The target is the DUF3574 domain-containing protein from Fictibacillus macauensis ZFHKF-1.

Target sequence, possibly one domain of the protein: MGQFKTGVTQGFNFTTGTNYRITVGINDGDTNCQPIPTAQALAYIERVCSVTFPNGYTVLESVTGYTDRRTGRPYVQTSFVIIVLNTTEAEVLECVSLYSQRFNQRILVERTRVDYTYYK

Starting nanobody binder, numbered sequentially along the chain: EVQLVESGGGVVQPGGSLRLSCAASGSISKYRVAAWYRQAPGKQRELVALIFSNGTIDSADSVKGRFTISRVNAKDTVYLQMNSLRPEDTALYYCYMLFIEGSTVDKYWGQGTLVTVSS

Modelled complex:
Amino acid sequence: MGQFKTGVTQGFNFTTGTNYRITVGINDGDTNCQPIPTAQALAYIERVCSVTFPNGYTVLESVTGYTDRRTGRPYVQTSFVIIVLNTTEAEVLECVSLYSQRFNQRILVERTRVDYTYYK
Amino acid sequence: EVQLVESGGGVVQPGGSLRLSCAASGSISKYRVAAWYRQAPGKQRELVALIFSNGTIDSADSVKGRFTISRVNAKDTVYLQMNSLRPEDTALYYCYMLFIEGSTVDKYWGQGTLVTVSS
């Protein structure tokens, strides 16, 4: 009677690494209109990621917004957040340079130090 | 300093073919990405095809099956093979190359080569 966890060892074995978070709005930066259908934009984003980040990537569809402080006008757009672990600055630069050119947009890049592991 | 020189544009009938080339001069390193863009009158410049340094390619949906980007082994020349040309392919075609060394990004554009598809 009673259950005993004799064959299961639980815990984390973390590795220290660098995480990149890249936020890409798909409205044109000059017109603030979306010239490319969302499905087409996502397909391009994923294609670039699959070539540039062979060790893995995550893409999240999102909404980003801000308000122009001078006019009070709100701006909202569809965006994608790309999360990449185990990559290089050169690979991230390749990726964001292509997105900046494709979407005519400033690209937000965040870099953080993380402890990570894959738990099975 | 890198200079990109396009060639191969011209006038062709619908259904015809052209091969564009782009030669990079002055570069001591390999491009990270090369691409062809085009701009028709009154329209925004649009991506036509990409080639990555590892040889992987991607093309815009509008040209898939008709246009093929490629390179020679030296990687100083990039081509666009354009088959089954249509009047809507009429545009100024630009070569683009992206170079990355360390934390430095250099972006280069060619002067453009005109492709006209008309009967």

All structures and outcomes here are computed by a structural model and remain unverified by measurement.

What does Asp58Tyr do in the binder's CDR2, where the aspartate forms a salt bridge with target Arg47? Computed binding goes down sharply. The tyrosine lies against target Tyr44 and Arg47, but in this setting the ring apparently cannot make up for the lost charge pair.

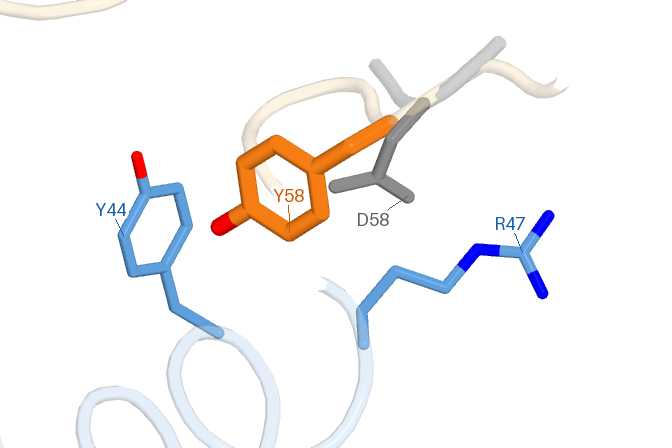
Asp58Tyr beside target Tyr44 and Arg47, with the old side chain gray, the new one orange and the target's residues blue. These views use one predicted model apiece and draw its polar contacts as dashes; the text goes by what most predictions agree on, which may be fewer bonds.

In CDR3, binder Leu98 touches target Ser97, and binder Ile100 rests on target Ala90, Leu93 and Glu94. How do Leu98Arg and Ile100Leu fare together? The modelled interaction gets much weaker, and no reliable binding position emerges. Crowding by the long, charged arginine or a poorer fit of the leucine could be responsible.

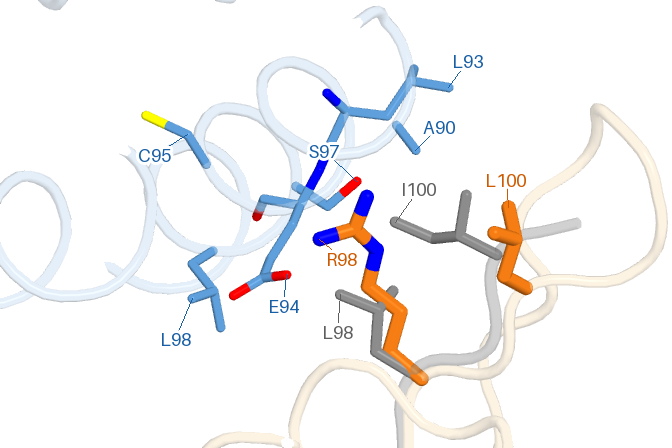
Leu98Arg and Ile100Leu, overlaid on the earlier pose near target Ala90, Leu93, Glu94 and Ser97.

What about Phe99Tyr, at a CDR3 position with no lasting target contact? Computed binding holds about level. The tyrosine also stays off the target, so its hydroxyl probably finds no partner there. The starting design remains the best design so far.

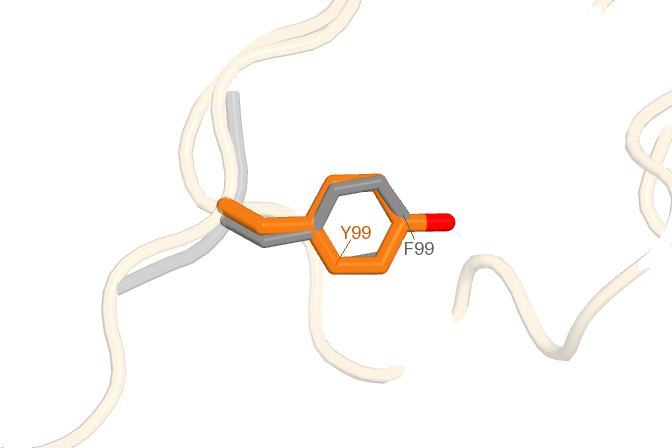
Phe99Tyr, with no target residue close enough to draw.

Binder Val105, in CDR3, leans on target Leu93. What follows from Val105Ala? The modelled interaction gets stronger, making this the best design so far. Alanine only grazes target Leu93 and Ser97, while binder Lys107 now reaches Ser97. Binder Phe52 loses touch with target Glu94, and binder Ser103 loses its hydrogen bond to target Glu89. The smaller side chain may let the loop settle differently, though the contacts alone do not explain the gain.

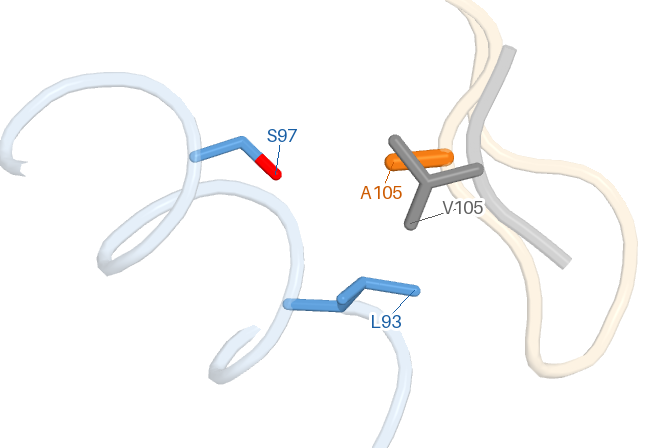
Val105Ala beside target Leu93 and Ser97.

Binder Arg32, in CDR1, forms a salt bridge with target Glu94, and binder Leu98 now sits against target Glu94, Ser97 and Leu98. What happens with Arg32Lys plus Leu98Glu? Computed binding goes down a long way. Lysine touches Glu94 without the salt bridge, and glutamate keeps only Ser97, to which it hydrogen-bonds. Binder Tyr37 and Ile100 also lose target Gln101 and Ala90, respectively. Both the broken bridge and an acid placed near Glu94 are plausible causes.

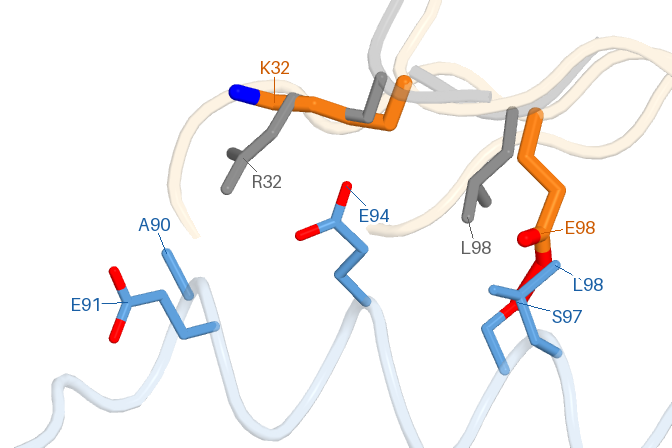
Arg32Lys and Leu98Glu near target Glu94, Ser97 and Leu98.

How does the design respond to Phe52Asn, in CDR2, where the ring covers target Val48, Val51 and Leu98? The modelled interaction becomes far weaker, with no dependable placement of the binder. A small polar amide is probably a poor cover for this hydrophobic patch.

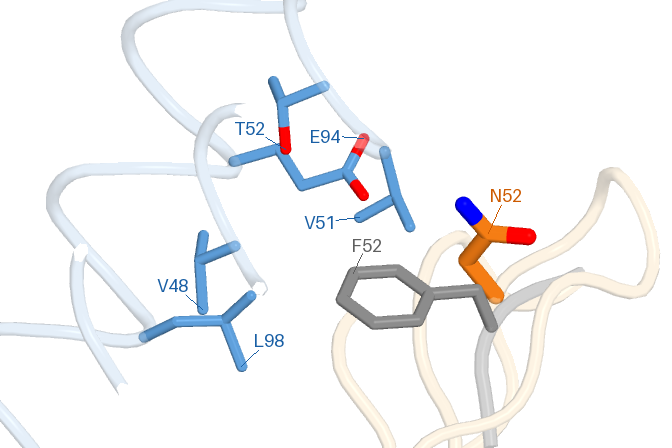
Phe52Asn near target Val48, Val51 and Leu98.

Binder Val33, in CDR1, touches target Glu94 and Leu98, next to the patch under binder Phe52. What is the effect of Val33Tyr with Phe52Glu? Computed binding goes down steeply, and the model cannot settle on a complex. A charge on the hydrophobic patch is likely unfavorable and the tyrosine may be too bulky, but their effects cannot be separated.

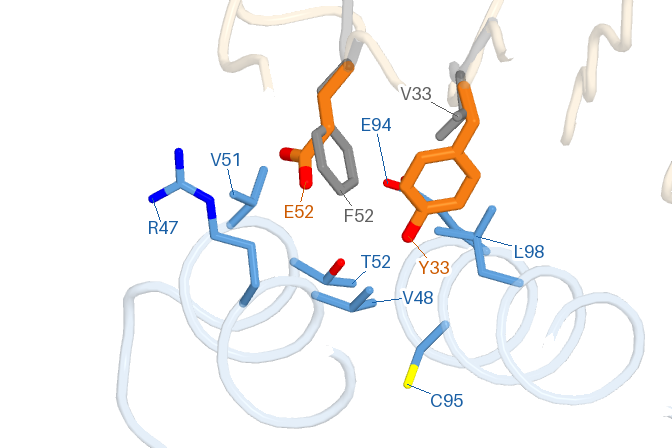
Val33Tyr and Phe52Glu, overlaid on the earlier pose near target Val48, Val51, Glu94 and Leu98.

Where does Thr56Tyr lead, given that this CDR2 threonine rests against target Val51? The modelled interaction gets weaker. Tyrosine still touches Val51 and gains no other partner, suggesting that a compact side chain fits better here.

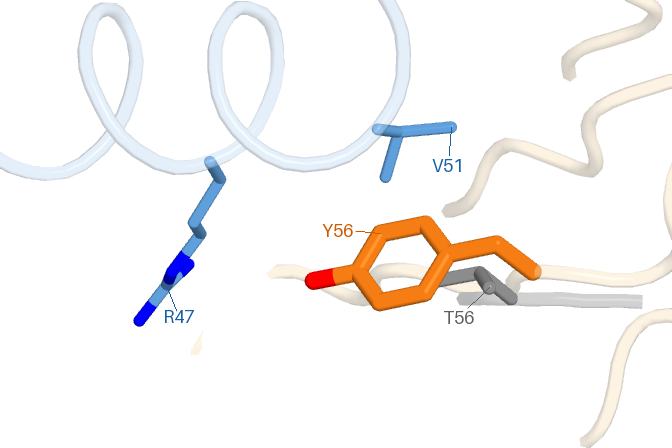
Thr56Tyr beside target Arg47 and Val51.

In the best design so far, binder Val33 touches target Glu94 and Leu98, and binder Asp58 lies against target Arg47 without a steady salt bridge. What comes of Val33Ala with Asp58Tyr? Computed binding goes up, and both substitutions are carried forward alongside Ala105. Alanine keeps only the contact with target Leu98, while tyrosine spans target Tyr44 and Arg47. Asp58Tyr alone fared badly in the starting design, so context matters. The alanines may help the ring settle, or there may simply be no firm salt bridge left to lose.

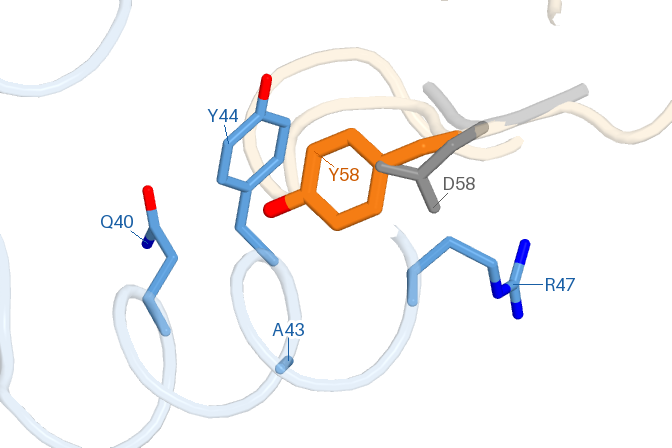
Asp58Tyr near target Gln40, Ala43, Tyr44 and Arg47.

Binder Phe52 still covers target Val48, Val51 and Leu98, and binder Ile100 meets target Ala90, Leu93 and Glu94. What do Phe52Trp and Ile100Val do as a pair? The result is a much weaker modelled interaction and an uncertain binding position. Both remain hydrophobic, which points to shape: tryptophan may be too large, valine too short, or both.

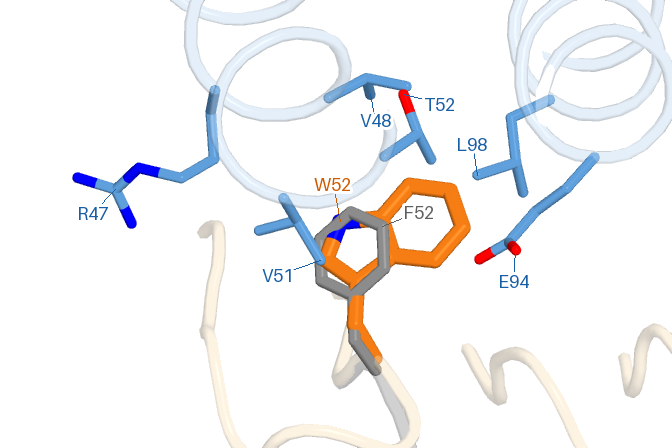
Phe52Trp, overlaid on the earlier pose near target Val48, Val51 and Leu98.

Binder Ala34, in CDR1, makes no steady contact with the target. How does Ala34Met turn out? Computed binding goes down heavily. Methionine makes no steady contact either, but binder Leu50 loses target Tyr44, even as binder Ser103 regains its hydrogen bond to target Glu89. The longer side chain may disturb the nanobody's own packing and shift its binding face.

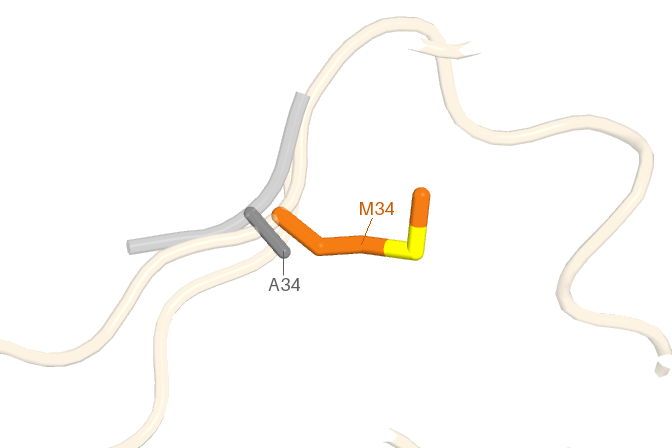
Ala34Met, with no target residue near enough to show.

What happens when Leu50Trp replaces the CDR2 leucine that touches target Tyr44 and Leu98? The modelled interaction gets far weaker, and the binder finds no convincing position. The broad indole ring probably overfills a space that suits leucine.

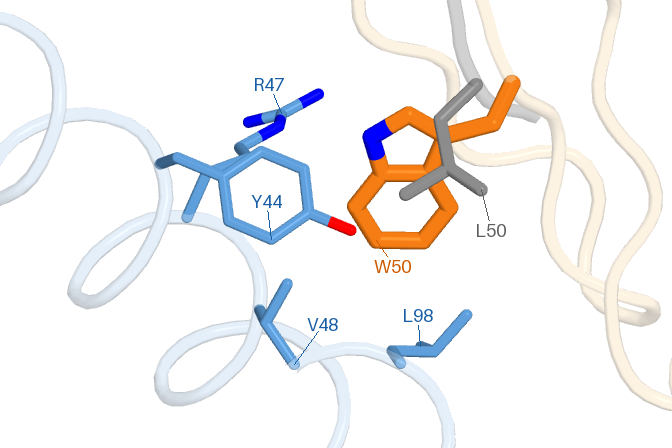
Leu50Trp near target Tyr44, Arg47, Val48 and Leu98.

And Leu98Asn on its own, where the binder's leucine meets target Glu94, Ser97 and Leu98? Computed binding goes down sharply, leaving no trustworthy arrangement of the complex. Asparagine has a similar branching pattern but is polar, so the leucine's hydrophobic surface seems to matter.

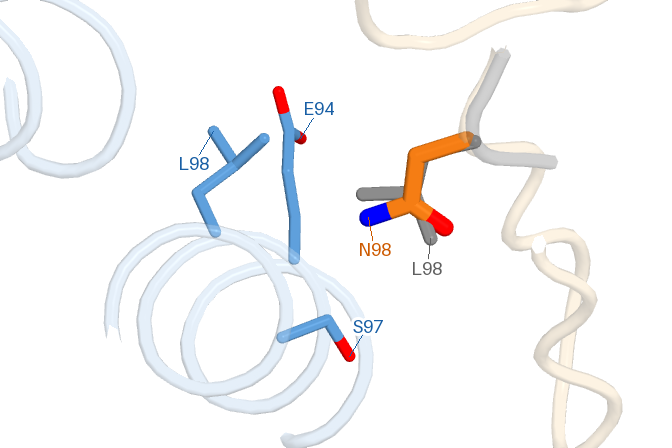
Leu98Asn, overlaid on the earlier pose beside target Glu94, Ser97 and Leu98.

Binder Lys107, in CDR3, now only brushes target Ser97. What does Lys107His bring? The modelled interaction gets stronger, and histidine joins the best design so far. Its ring lies against target Ser97 and Gln101. In the framework, binder Tyr37 gains contact with target Arg102, and binder Trp109 hydrogen-bonds to Gln101. A compact ring probably fits this polar stretch of helix better than a flexible lysine, helping its neighbors engage.

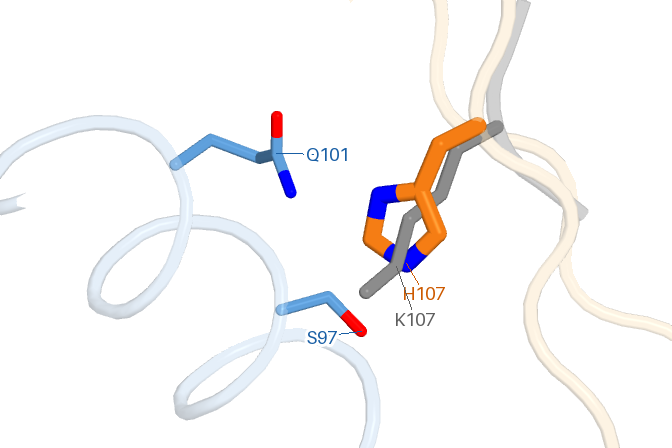
Lys107His beside target Ser97 and Gln101.

How does Thr104Val fare, at a CDR3 position that just skims target Leu93? Computed binding is essentially unchanged, and threonine stays. Valine's contact is equally slight, so swapping a hydroxyl for a methyl probably matters little at this edge.

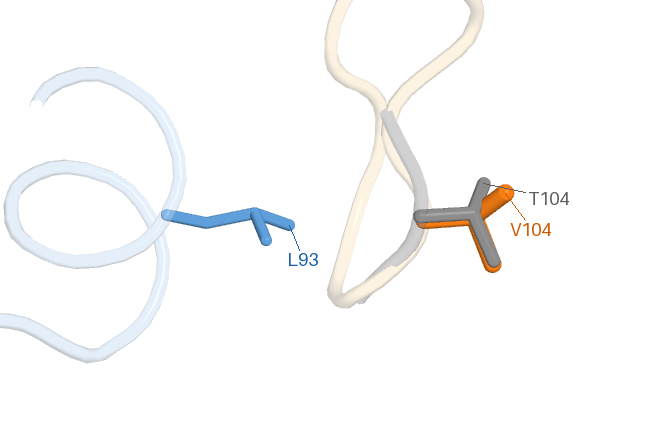
Thr104Val beside target Leu93.

What about the same exchange in CDR2, Thr56Val, where the threonine touches target Val51? The modelled interaction stays about as strong, and the substitution is not kept. Valine preserves the contact. Taken with the tyrosine result, this suggests that compact shape matters more here than the hydroxyl.

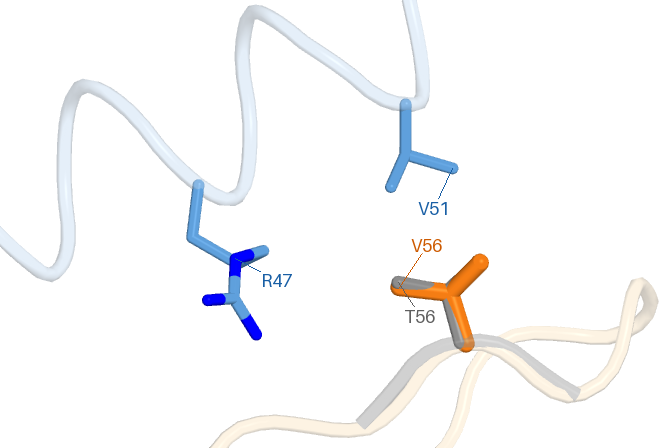
Thr56Val beside target Arg47 and Val51.

Binder Tyr58 lies against target Tyr44 and Arg47, and binder His107 against target Ser97 and Gln101. What follows if Tyr58Asp and His107Lys restore the original residues? Computed binding goes down. Aspartate forms a salt bridge with Arg47 but misses Tyr44, and lysine reaches only Ser97. Binder Tyr37 loses target Arg102, binder Leu50 loses target Leu98, and binder Ile57 loses its backbone hydrogen bond to Arg47. The bridge apparently cannot offset these losses, though neither substitution can be singled out.

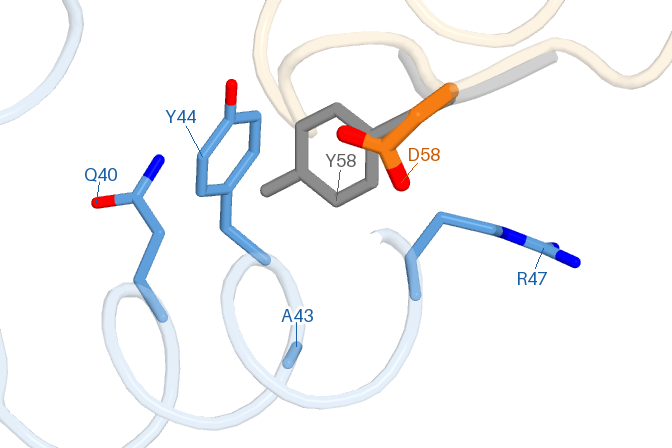
Tyr58Asp near target Gln40, Ala43, Tyr44 and Arg47.

Binder Ser53, in CDR2, has no regular partner on the target. What does Ser53Arg do? Computed binding hardly moves, and serine is retained. Arginine finds no steady partner either, probably because it points into solvent.

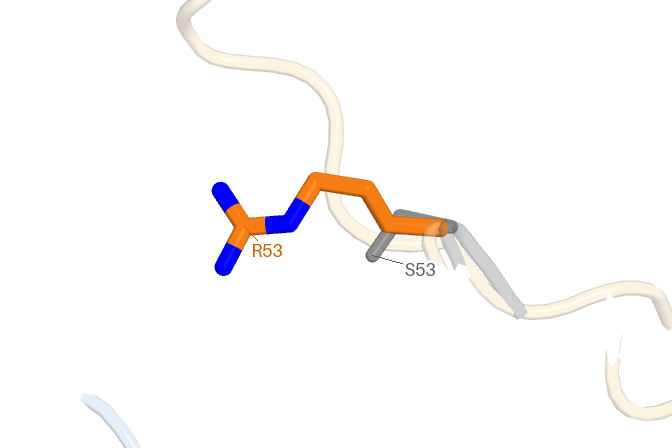
Ser53Arg, with no target residue close enough to draw.

What is the effect of Leu98Ile, exchanging the binder leucine that meets target Glu94, Ser97 and Leu98 for its isomer? The modelled interaction gets weaker. Isoleucine keeps only Ser97. It branches closer to the backbone, so it likely cannot fill the same space despite being similarly hydrophobic.

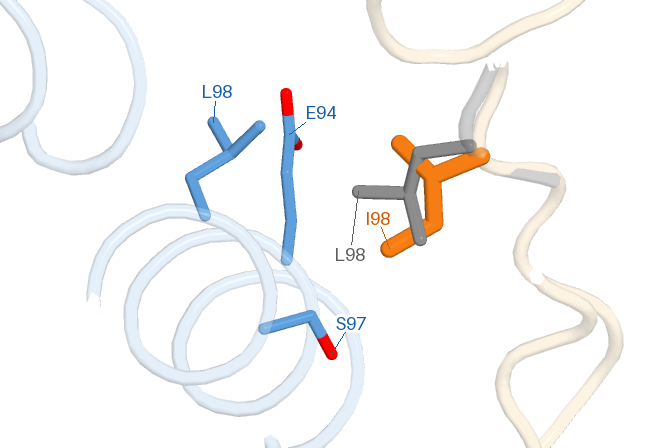
Leu98Ile beside target Glu94, Ser97 and Leu98.

The best design overall carries Val33Ala, Asp58Tyr, Val105Ala and Lys107His. Its computed binding is far above that of the starting design, and its interface is predicted with confidence.

Its sequence is: EVQLVESGGGVVQPGGSLRLSCAASGSISKYRAAAWYRQAPGKQRELVALIFSNGTIYSADSVKGRFTISRVNAKDTVYLQMNSLRPEDTALYYCYMLFIEGSTADHYWGQGTLVTVSS

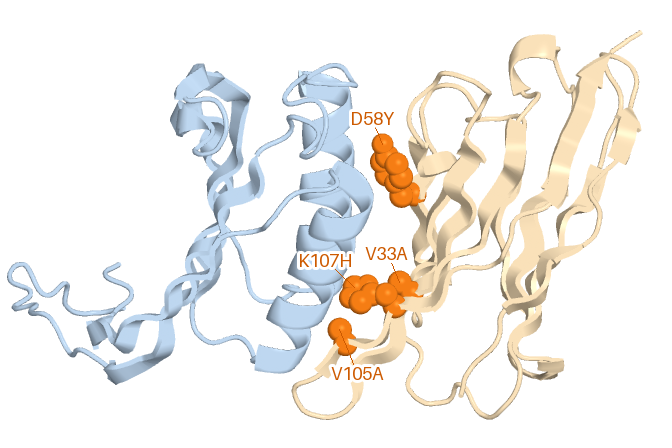
The whole final complex, with the target pale blue, the binder pale orange and side chains that differ from the start as orange spheres.

On this largely helical site, the predictions favor closely fitted hydrophobic side chains at the center: binder Phe52 over target Val48, Val51 and Leu98, binder Leu50 against target Tyr44 and Leu98, and binder Leu98 against target Glu94, Ser97 and Leu98. Binder Ile100 covers target Leu93 and Glu94, and binder Arg32 supplies a salt bridge to Glu94. Both are worth keeping, although they were only changed in pairs.

Around that center, the predictions favor alanine at binder position 105, compact threonine or valine at 56, and histidine at 107, where it joins framework Trp109 against target Gln101. Tyrosine at 58, spanning target Tyr44 and Arg47, is favored in the company of Ala33 and Ala105. The binder substitutions tried at 53, 99 and 104 make little predicted difference. The changes to avoid are polar or charged residues at binder positions 52 and 98, isoleucine at 98, and added bulk at 34, 50 or 56.